Side-chain changes in a minibinder against a bacterial RNA methyltransferase

The binder covered a largely hydrophobic surface of strands and loops, bordered by charged residues, on a bacterial RNA methyltransferase. It was 63 residues long and met this surface with two helices.

Target sequence: MSYDESLASRVREILSSVAGFSEKKMFGGLCFLIHGNMCCGVLQDELVLRLDPKRAQALLSGPHTRPMDFTGRPMKGFVFVEAGGLATDRQLRDRVSMAREFAQSLPRKTGNKLPPRRSTTPPTKRRRA

Starting binder sequence: PKEKLEREKEMIRRRLKREAFIIGVTAYENIFKDDEAFEKYEKELEKMYEEIFEEEVEELEKQ

This is the structural model for those sequences.
């Protein structure tokens, strides 16, 4: 258990009627997707947004947001919004809508686009010790 | 020093959770169309991040 269920319910309420909406728990967080593309997620007490880089820069000029703070990994377009930036429904809806628009602009990844299972060589590599 | 150490451990834990989550989502969205295959990948990635956490904490405690 690693995510705020109240925050997750608020996000779900905004997104559940959107075509292609789905959810996936992973790494103790909750990912919300639209047509197979990440829209946003809830991790601990923060909201994670996937945005166009220009939109991300604009959002980061405001309060309660921070970029991906991991160095050495290319994490483009991800913005973390802390709890203080999510207090009102307006704040939450505005941020979720930005992420929804970006996800809807991406090529869809649902339906019959499943190739044969190819789990043996994922391009995303974990660090090898 | 104990209170500072625990705060620093928690900061490391939160950072690594963010990294694992973003890497995991990216893999899920782009590579895995099968939840079973993804769950195996997820367990491997989680184990790797637990090892990284332990290593960073060990280095922190040696200060």
């Amino acid at each position: 258990m690693s995510y705020d269920e109240s925050l997750a319910s608020r996000v779900r309420e905004i997104l559940s009627s959107v075509a292609g909406f789905s959810e996936k728990k992973m790494f103790g967080g909750l990912c919300f997707l639209i047509h197979g593309n990440m829209c946003c997620g809830v991790l601990q007490d923060e909201l994670v947004l996937r945005l166009d880089p220009k939109r991300a820069q604009a959002l980061l000029s405001g309060p309660h947001t921070r970029p991906m703070d991991f160095t050495g990994r290319p994490m483009k377009g991800f913005v973390f919004v802390e709890a203080g930036g999510l207090a009102t429904d307006r704040q939450l809806r505005d941020r979720v809508s930005m992420a929804r628009e970006f996800a809807q602009s991406l090529p869809r990844k649902t339906g019959n686009k499943l190739p044969p299972r190819r789990s043996t060589t994922p391009p995303t590599k974990r660090r090898r010790a | 020093p104990k209170e500072k150490l625990e705060r620093e451990k928690e900061m490391i834990r939160r950072r690594l959770k963010r990294e694992a989550f973003i890497i995991g989502v990216t893999a899920y969205e782009n590579i895995f169309k099968d939840d079973e295959a993804f769950e195996k990948y997820e367990k491997e990635l989680e184990k790797m991040y637990e090892e990284i956490f332990e290593e960073e904490v060990e280095e922190l405690e040696k200060q």

Every structure, and every gain, loss or tie described here, was computed rather than measured. Each design was made from the best one so far, called the incumbent, and compared with it.

1. The first design was Phe21→Ile + Phe38→Trp. On helix 1, Phe21 lay against target Met26, Gly29, Leu30, Cys31 and Leu43; on helix 2, Phe38 touched target Lys24 and Met26. Incorporating the pair was predicted to reduce affinity greatly. Ile21 lost target Leu30, Trp38 added target Phe27, and the binder shifted. A branched side chain may have filled the flat ring's space poorly.

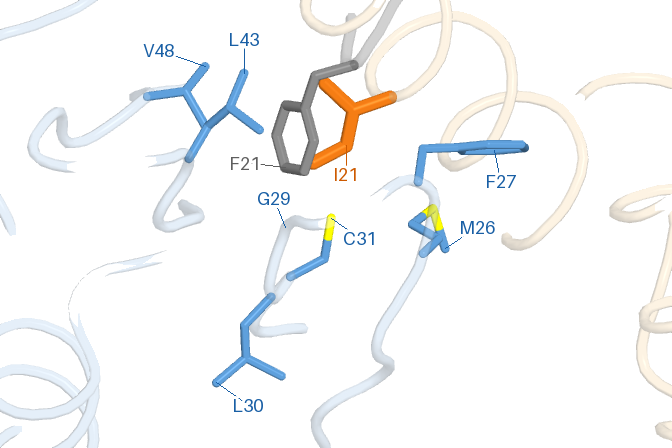
Phe21→Ile, with the old side chain gray, the new one orange, and target residues including Met26, Leu30 and Leu43 blue. The close-ups each come from a single predicted structure, whose polar contacts are dashed; the text goes by what most predictions agree on, which may be fewer bonds.

2. Next came Glu29→Asp + Asp35→Asn + Glu44→Lys. Glu29 touched target Asn37 and Lys109, hydrogen-bonded to the target's Met38 backbone and paired with its Arg50. Asp35 paired with target Lys24, while Glu44 had no lasting partner. The predicted grip loosened. Asp29 formed salt bridges with target Arg50 and Lys109 but, probably for lack of reach, missed the Met38 bond. Neutral Asn35 gave up its salt bridge.

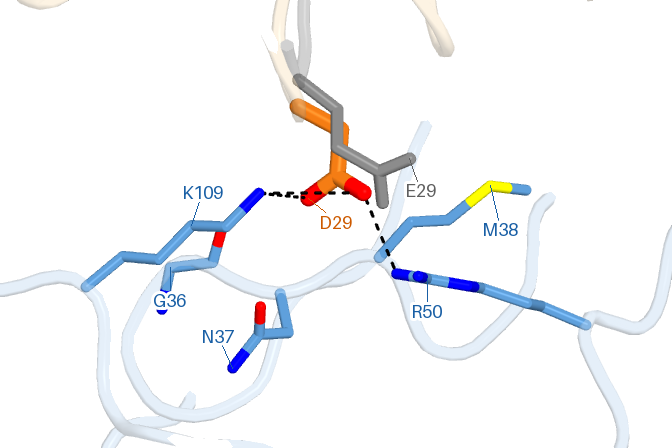
Glu29→Asp beside target Met38, Arg50 and Lys109.

3. In Lys17→Arg + Tyr28→Arg, the original lysine only grazed the target, whereas the tyrosine rested on target Lys24, Met26 and Leu33. In brief, predicted binding was far worse. Arg17 stayed peripheral, and Arg28 merely brushed target Met26, suggesting that lost ring packing was the main cost.

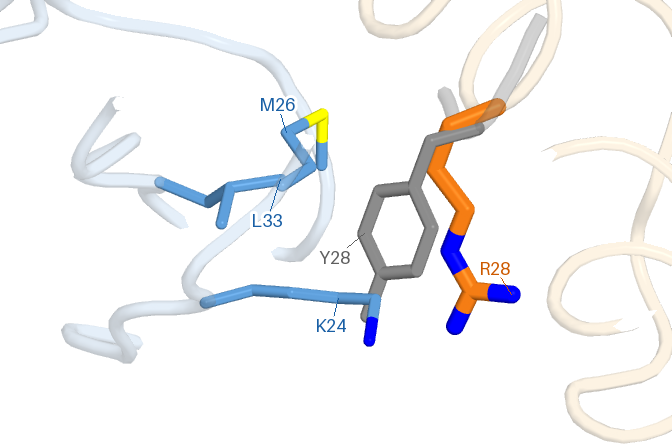
Tyr28→Arg beside target Lys24, Met26 and Leu33.

4. Arg18→Asn + Phe21→Leu + Met48→Lys altered the ring over target Cys31, a methionine outside the interface, and Arg18, which lay along target Leu43, Met68 and Phe80 and paired with target Glu46. These changes were expected to cut affinity sharply. Asn18 kept the packing without the salt bridge, and Leu21 lost target Gly29, Leu30 and Cys31. Either loss could have been responsible.

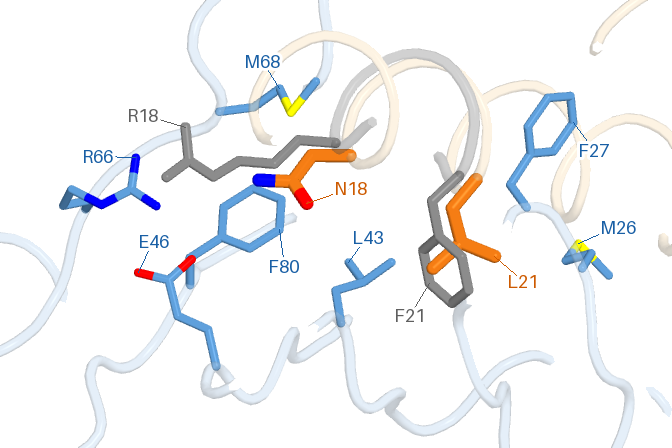
Phe21→Leu + Arg18→Asn near target Met26, Leu43, Glu46 and Phe80.

5. Tyr28→Val + Glu36→Pro + Phe38→Tyr replaced both rings on target Lys24 and Met26, plus a glutamate with no regular contact. The modelled hold became much looser. Val28 lost target Lys24 and Leu33, and the binder moved, breaking Asp35's salt bridge. A hydrogen bond from Tyr38 to the backbone of target Lys25 apparently could not compensate, and proline may also have disturbed helix 2.

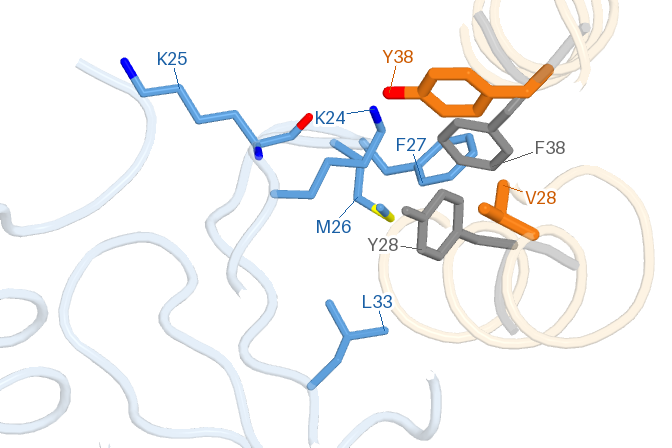
Phe38→Tyr + Tyr28→Val near target Lys24, Lys25, Met26 and Leu33.

6. Glu19→Gln + Ile31→Leu changed a glutamate lying on target Met68 and Phe70 and an isoleucine without a settled partner. In a word, the prediction was neutral, and the incumbent stayed. Gln19 added a hydrogen bond to the backbone of target Asp69, perhaps offset by binder Ala20 leaving target Phe27.

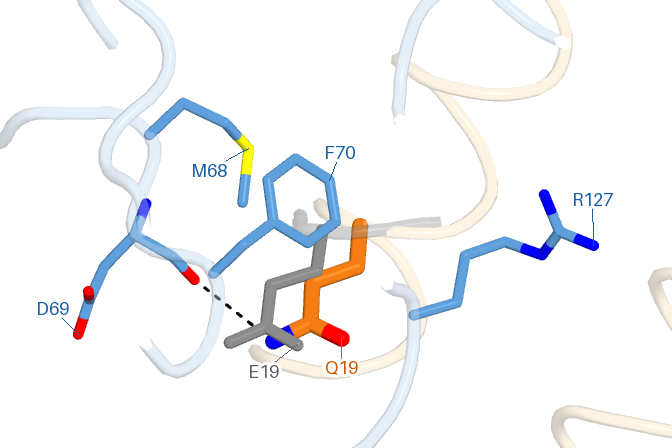
Glu19→Gln beside target Met68, Asp69 and Phe70.

7. Before Glu36→Gln + Leu45→Tyr, only the leucine engaged the target, at its Phe27. Incorporating both left computed affinity about level, so neither was kept. Tyr45 met the same ring, now joined by binder Phe38 and Tyr41. The extra contacts brought no evident benefit.

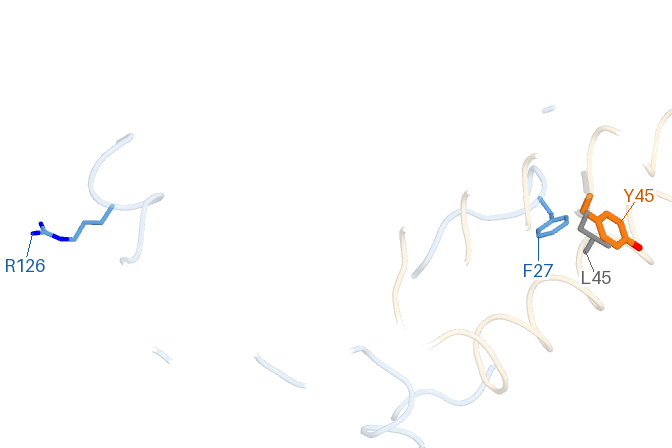
Leu45→Tyr beside target Phe27 and Arg126.

8. Glu29→Lys + Asp35→Glu changed the partners of target Arg50 and Lys24, respectively. The predicted grip slackened greatly. Glu35 preserved its salt bridge, but Lys29 lost the glutamate's contacts and only skimmed target Gly36 as the binder shifted. A positive charge was probably unwelcome near target Arg50 and Lys109.

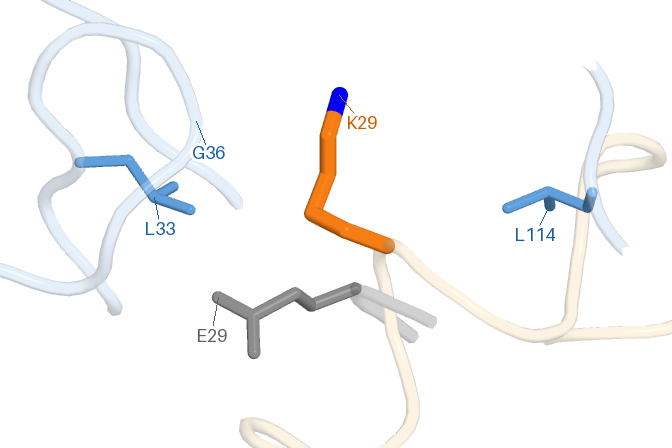
Glu29→Lys near target Leu33, Gly36 and Leu114, with the old binder superimposed on the new pose.

9. In Ala20→Phe + Phe32→Val + Glu42→Phe, Ala20 had touched target Phe27, and loop residue Phe32 had no stable contact. Glu42 had lain against target Met26 and Phe27, hydrogen-bonding to the latter's backbone. The computed verdict was far worse. Both new rings retained the packing and Val32 reached target Asn112, but the hydrogen bond vanished. The binder moved, possibly pushed by the added bulk, and its Arg18 and Asp35 lost their salt bridges.

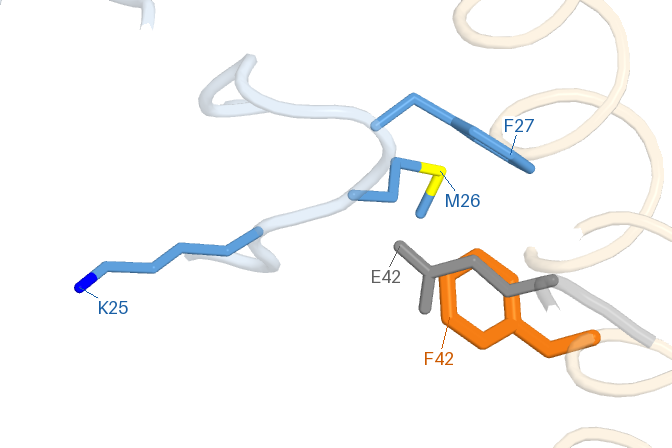
Glu42→Phe beside target Lys25, Met26 and Phe27.

10. Phe21→Ile + Tyr41→Asp removed the ring over target Cys31 and a tyrosine that scarcely reached target Pro122. Together they were predicted to lower affinity steeply. In the repositioned binder, Ile21 lost target Met26 and Leu30, and Asp41 found no steady partner. Isoleucine again seemed a poor substitute for the ring.

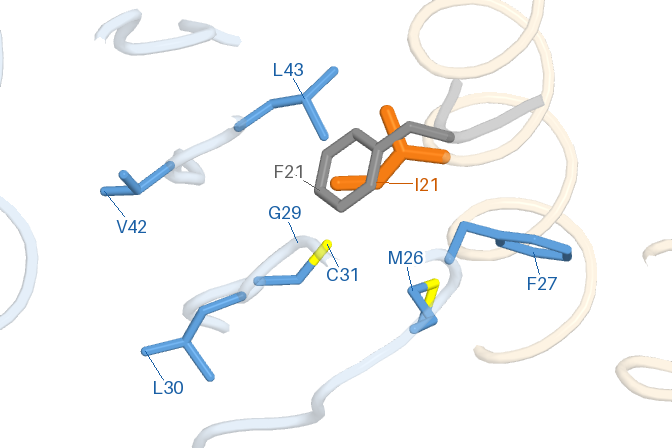
Phe21→Ile among target Met26, Gly29, Leu30, Cys31 and Leu43.

11. Glu19→Gln + Ala20→Glu changed neighbors that faced different target loops, the first at Met68 and Phe70, the second at Phe27. The modelled grip tightened, and this design became the incumbent. Gln19 again bonded to the backbone of target Asp69, while binder Glu20, Phe38 and Tyr41 all touched target Phe27. Since design 6 had contained Gln19 without a gain, Glu20 or the combination probably mattered.

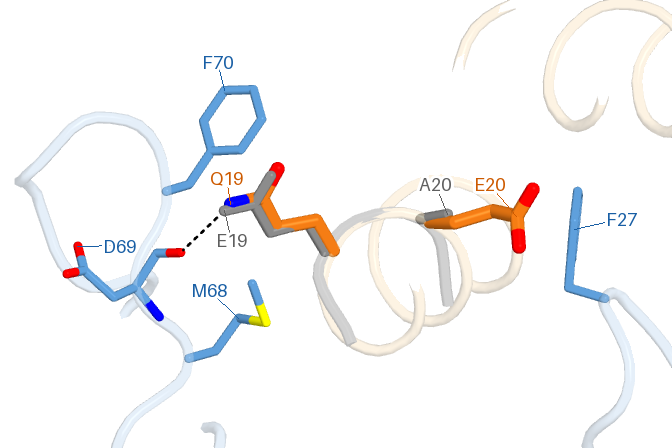
Glu19→Gln + Ala20→Glu near target Phe27, Met68, Asp69 and Phe70.

12. Tyr28→Glu + Glu29→Trp + Phe38→Met replaced the rings on target Lys24 and Met26 and the acid paired with target Arg50. Summed up, expected binding was much poorer. Glu28 disengaged, Trp29 hardly met target Lys109, Met38 lost target Phe27, and the binder shifted. The end of helix 1 had apparently lost both its hydrophobic and its polar anchor.

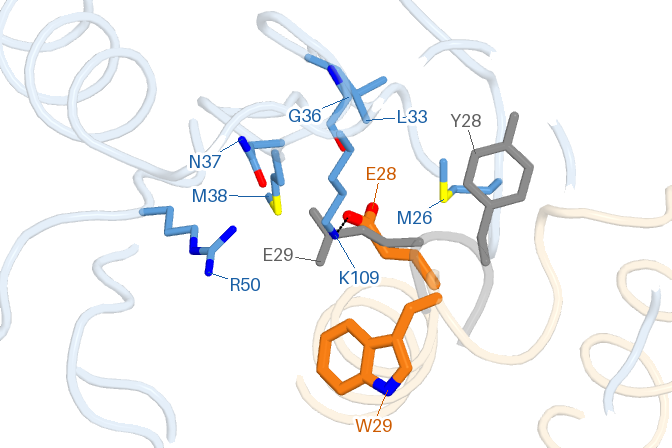
Glu29→Trp + Tyr28→Glu near target Met26, Leu33, Arg50 and Lys109.

13. Tyr41→Phe + Glu46→Asp trimmed two binder residues resting on target Phe27. Their incorporation was predicted to leave affinity essentially unaltered, and the incumbent remained. Phe41 kept the contact while Asp46 nearly lost it, suggesting that neither the hydroxyl nor the longer acid was essential.

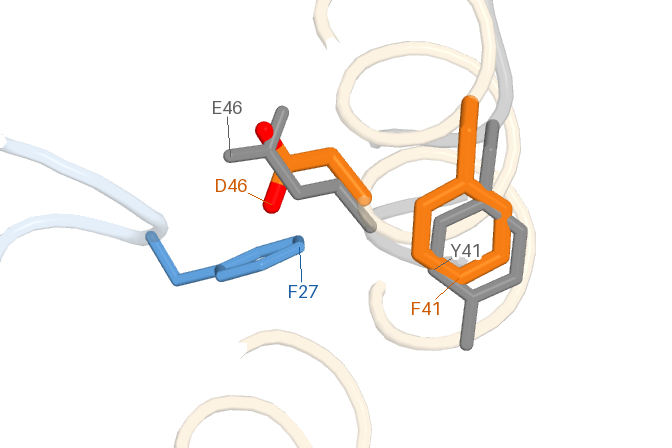
Tyr41→Phe + Glu46→Asp beside target Phe27.

14. In Arg13→Phe + Ile22→Val + Glu46→Met, Arg13 had lacked a consistent partner, Ile22 had sat against target Met68, Met75, Phe78 and Phe80, and binder Glu46 had touched target Phe27. The predicted hold grew firmer, and all three changes joined the incumbent. Phe13 reached target Gln44, Val22 and Met46 kept their predecessors' partners, and binder Lys17 hydrogen-bonded to the backbone of target Phe27. Better nonpolar packing was plausible, though no change was tested alone.

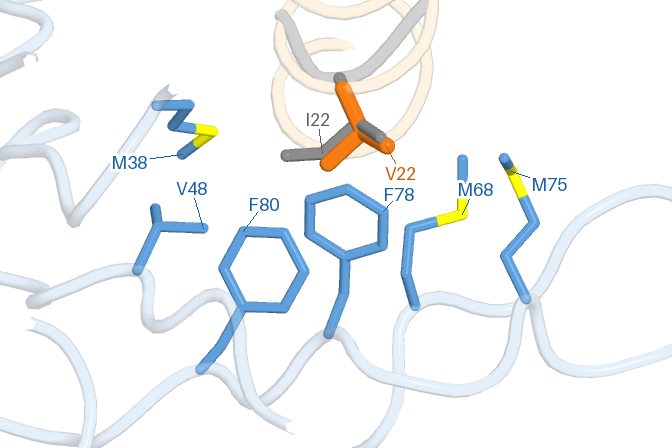
Ile22→Val among target Met68, Met75, Phe78 and Phe80.

15. Lys17→Asn + Arg18→Gly + Phe21→Leu changed the lysine bonded to target Phe27, the arginine paired with target Glu46, and the ring over target Cys31. The prediction, in short, was far worse. The binder could not be placed reliably, so no new contacts explained the result. Shorter side chains may have removed anchors, and glycine tends to destabilize helices.

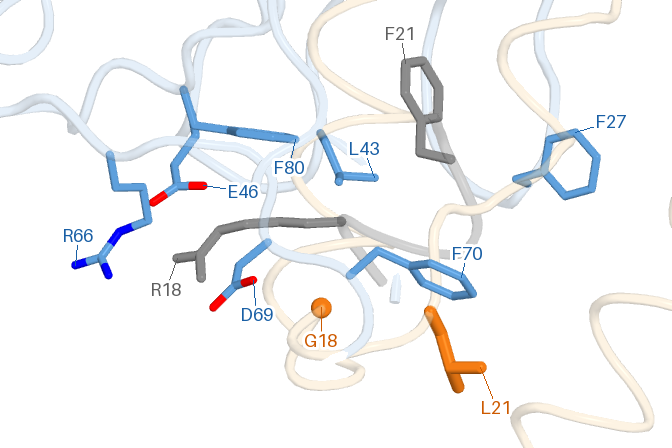
Phe21→Leu + Arg18→Gly, overlaid on the earlier pose, near target Phe27, Leu43 and Glu46.

16. Tyr28→Phe + Phe38→Tyr exchanged the rings on target Lys24 and Met26; Tyr28 also touched target Leu33 and Lys113. Incorporating the exchange reduced predicted affinity. Phe28 lost those latter partners, and binder Tyr38 and Glu42 both lost target Met26. The hydroxyl may have helped at position 28, hindered at 38, or both.

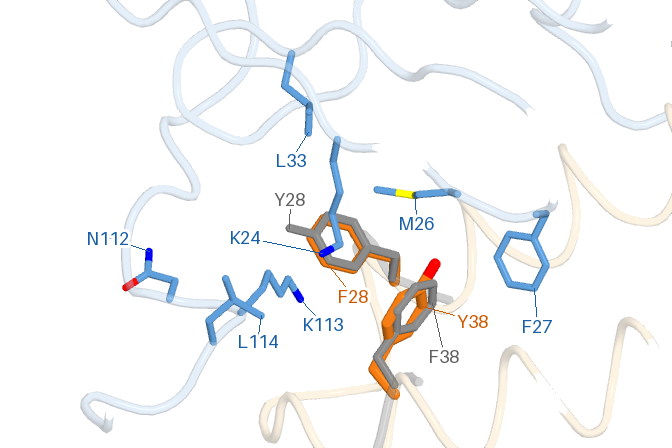
Tyr28→Phe + Phe38→Tyr near target Lys24, Met26, Leu33 and Lys113.

17. Phe13→Met + Arg18→Lys + Phe21→His altered the partners of target Gln44, Glu46 and the patch around Cys31, respectively. The computed grip weakened greatly. No trustworthy bound arrangement emerged, leaving the cause uncertain. Histidine may have been too polar for the patch, and lysine lacked arginine's broad hydrogen-bonding tip.

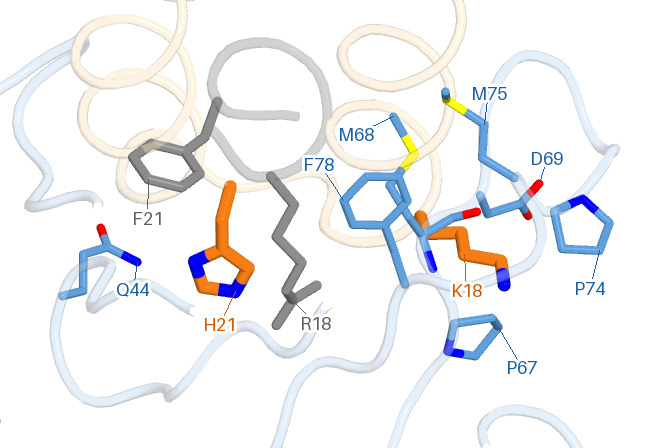
Phe21→His + Arg18→Lys, overlaid on the earlier pose, with target Gln44, Met68 and Phe78.

Design 14 was the best overall and was predicted to bind far better than the start. It carried Arg13→Phe + Glu19→Gln + Ala20→Glu + Ile22→Val + Glu46→Met.

Final binder sequence: PKEKLEREKEMIFRRLKRQEFVIGVTAYENIFKDDEAFEKYEKELMKMYEEIFEEEVEELEKQ

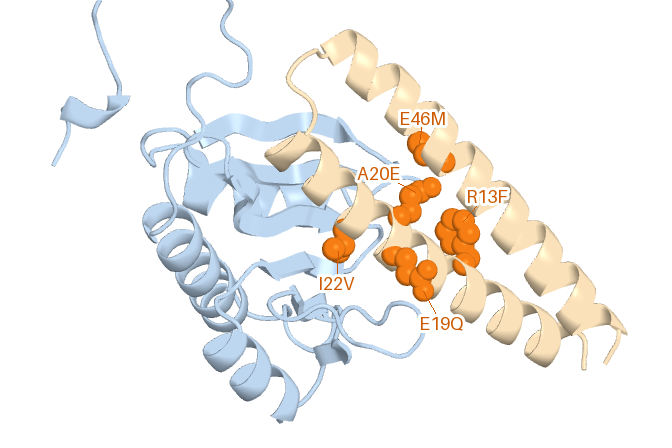
The final complex, with the target pale blue, the binder pale orange, and side chains that differ from the start as orange spheres.

Although changes always came in groups, the predictions favored a consistent set of anchors on helix 1. Phe21 covered the target patch around Cys31, and Tyr28 lay across target Lys24, Met26 and Leu33. Long charged side chains flanked them, with Arg18 reaching target Glu46 and Glu29 reaching target Arg50, Lys109 and the Met38 backbone.

Around these anchors, the predictions favored Gln19 together with Glu20, and Phe13 together with Met46 and a small branched Val22 facing target Phe78 and Phe80. Helix 2 cradled target Phe27, with Phe38 and the hydrogen-bonding Glu42 retained and some latitude at binder positions 41, 45 and 46. The predictions disfavored designs that replaced the rings at binder positions 21, 28 or 38, shortened Arg18, shortened Glu29 or reversed its charge, or put bulky rings at positions 20 and 42.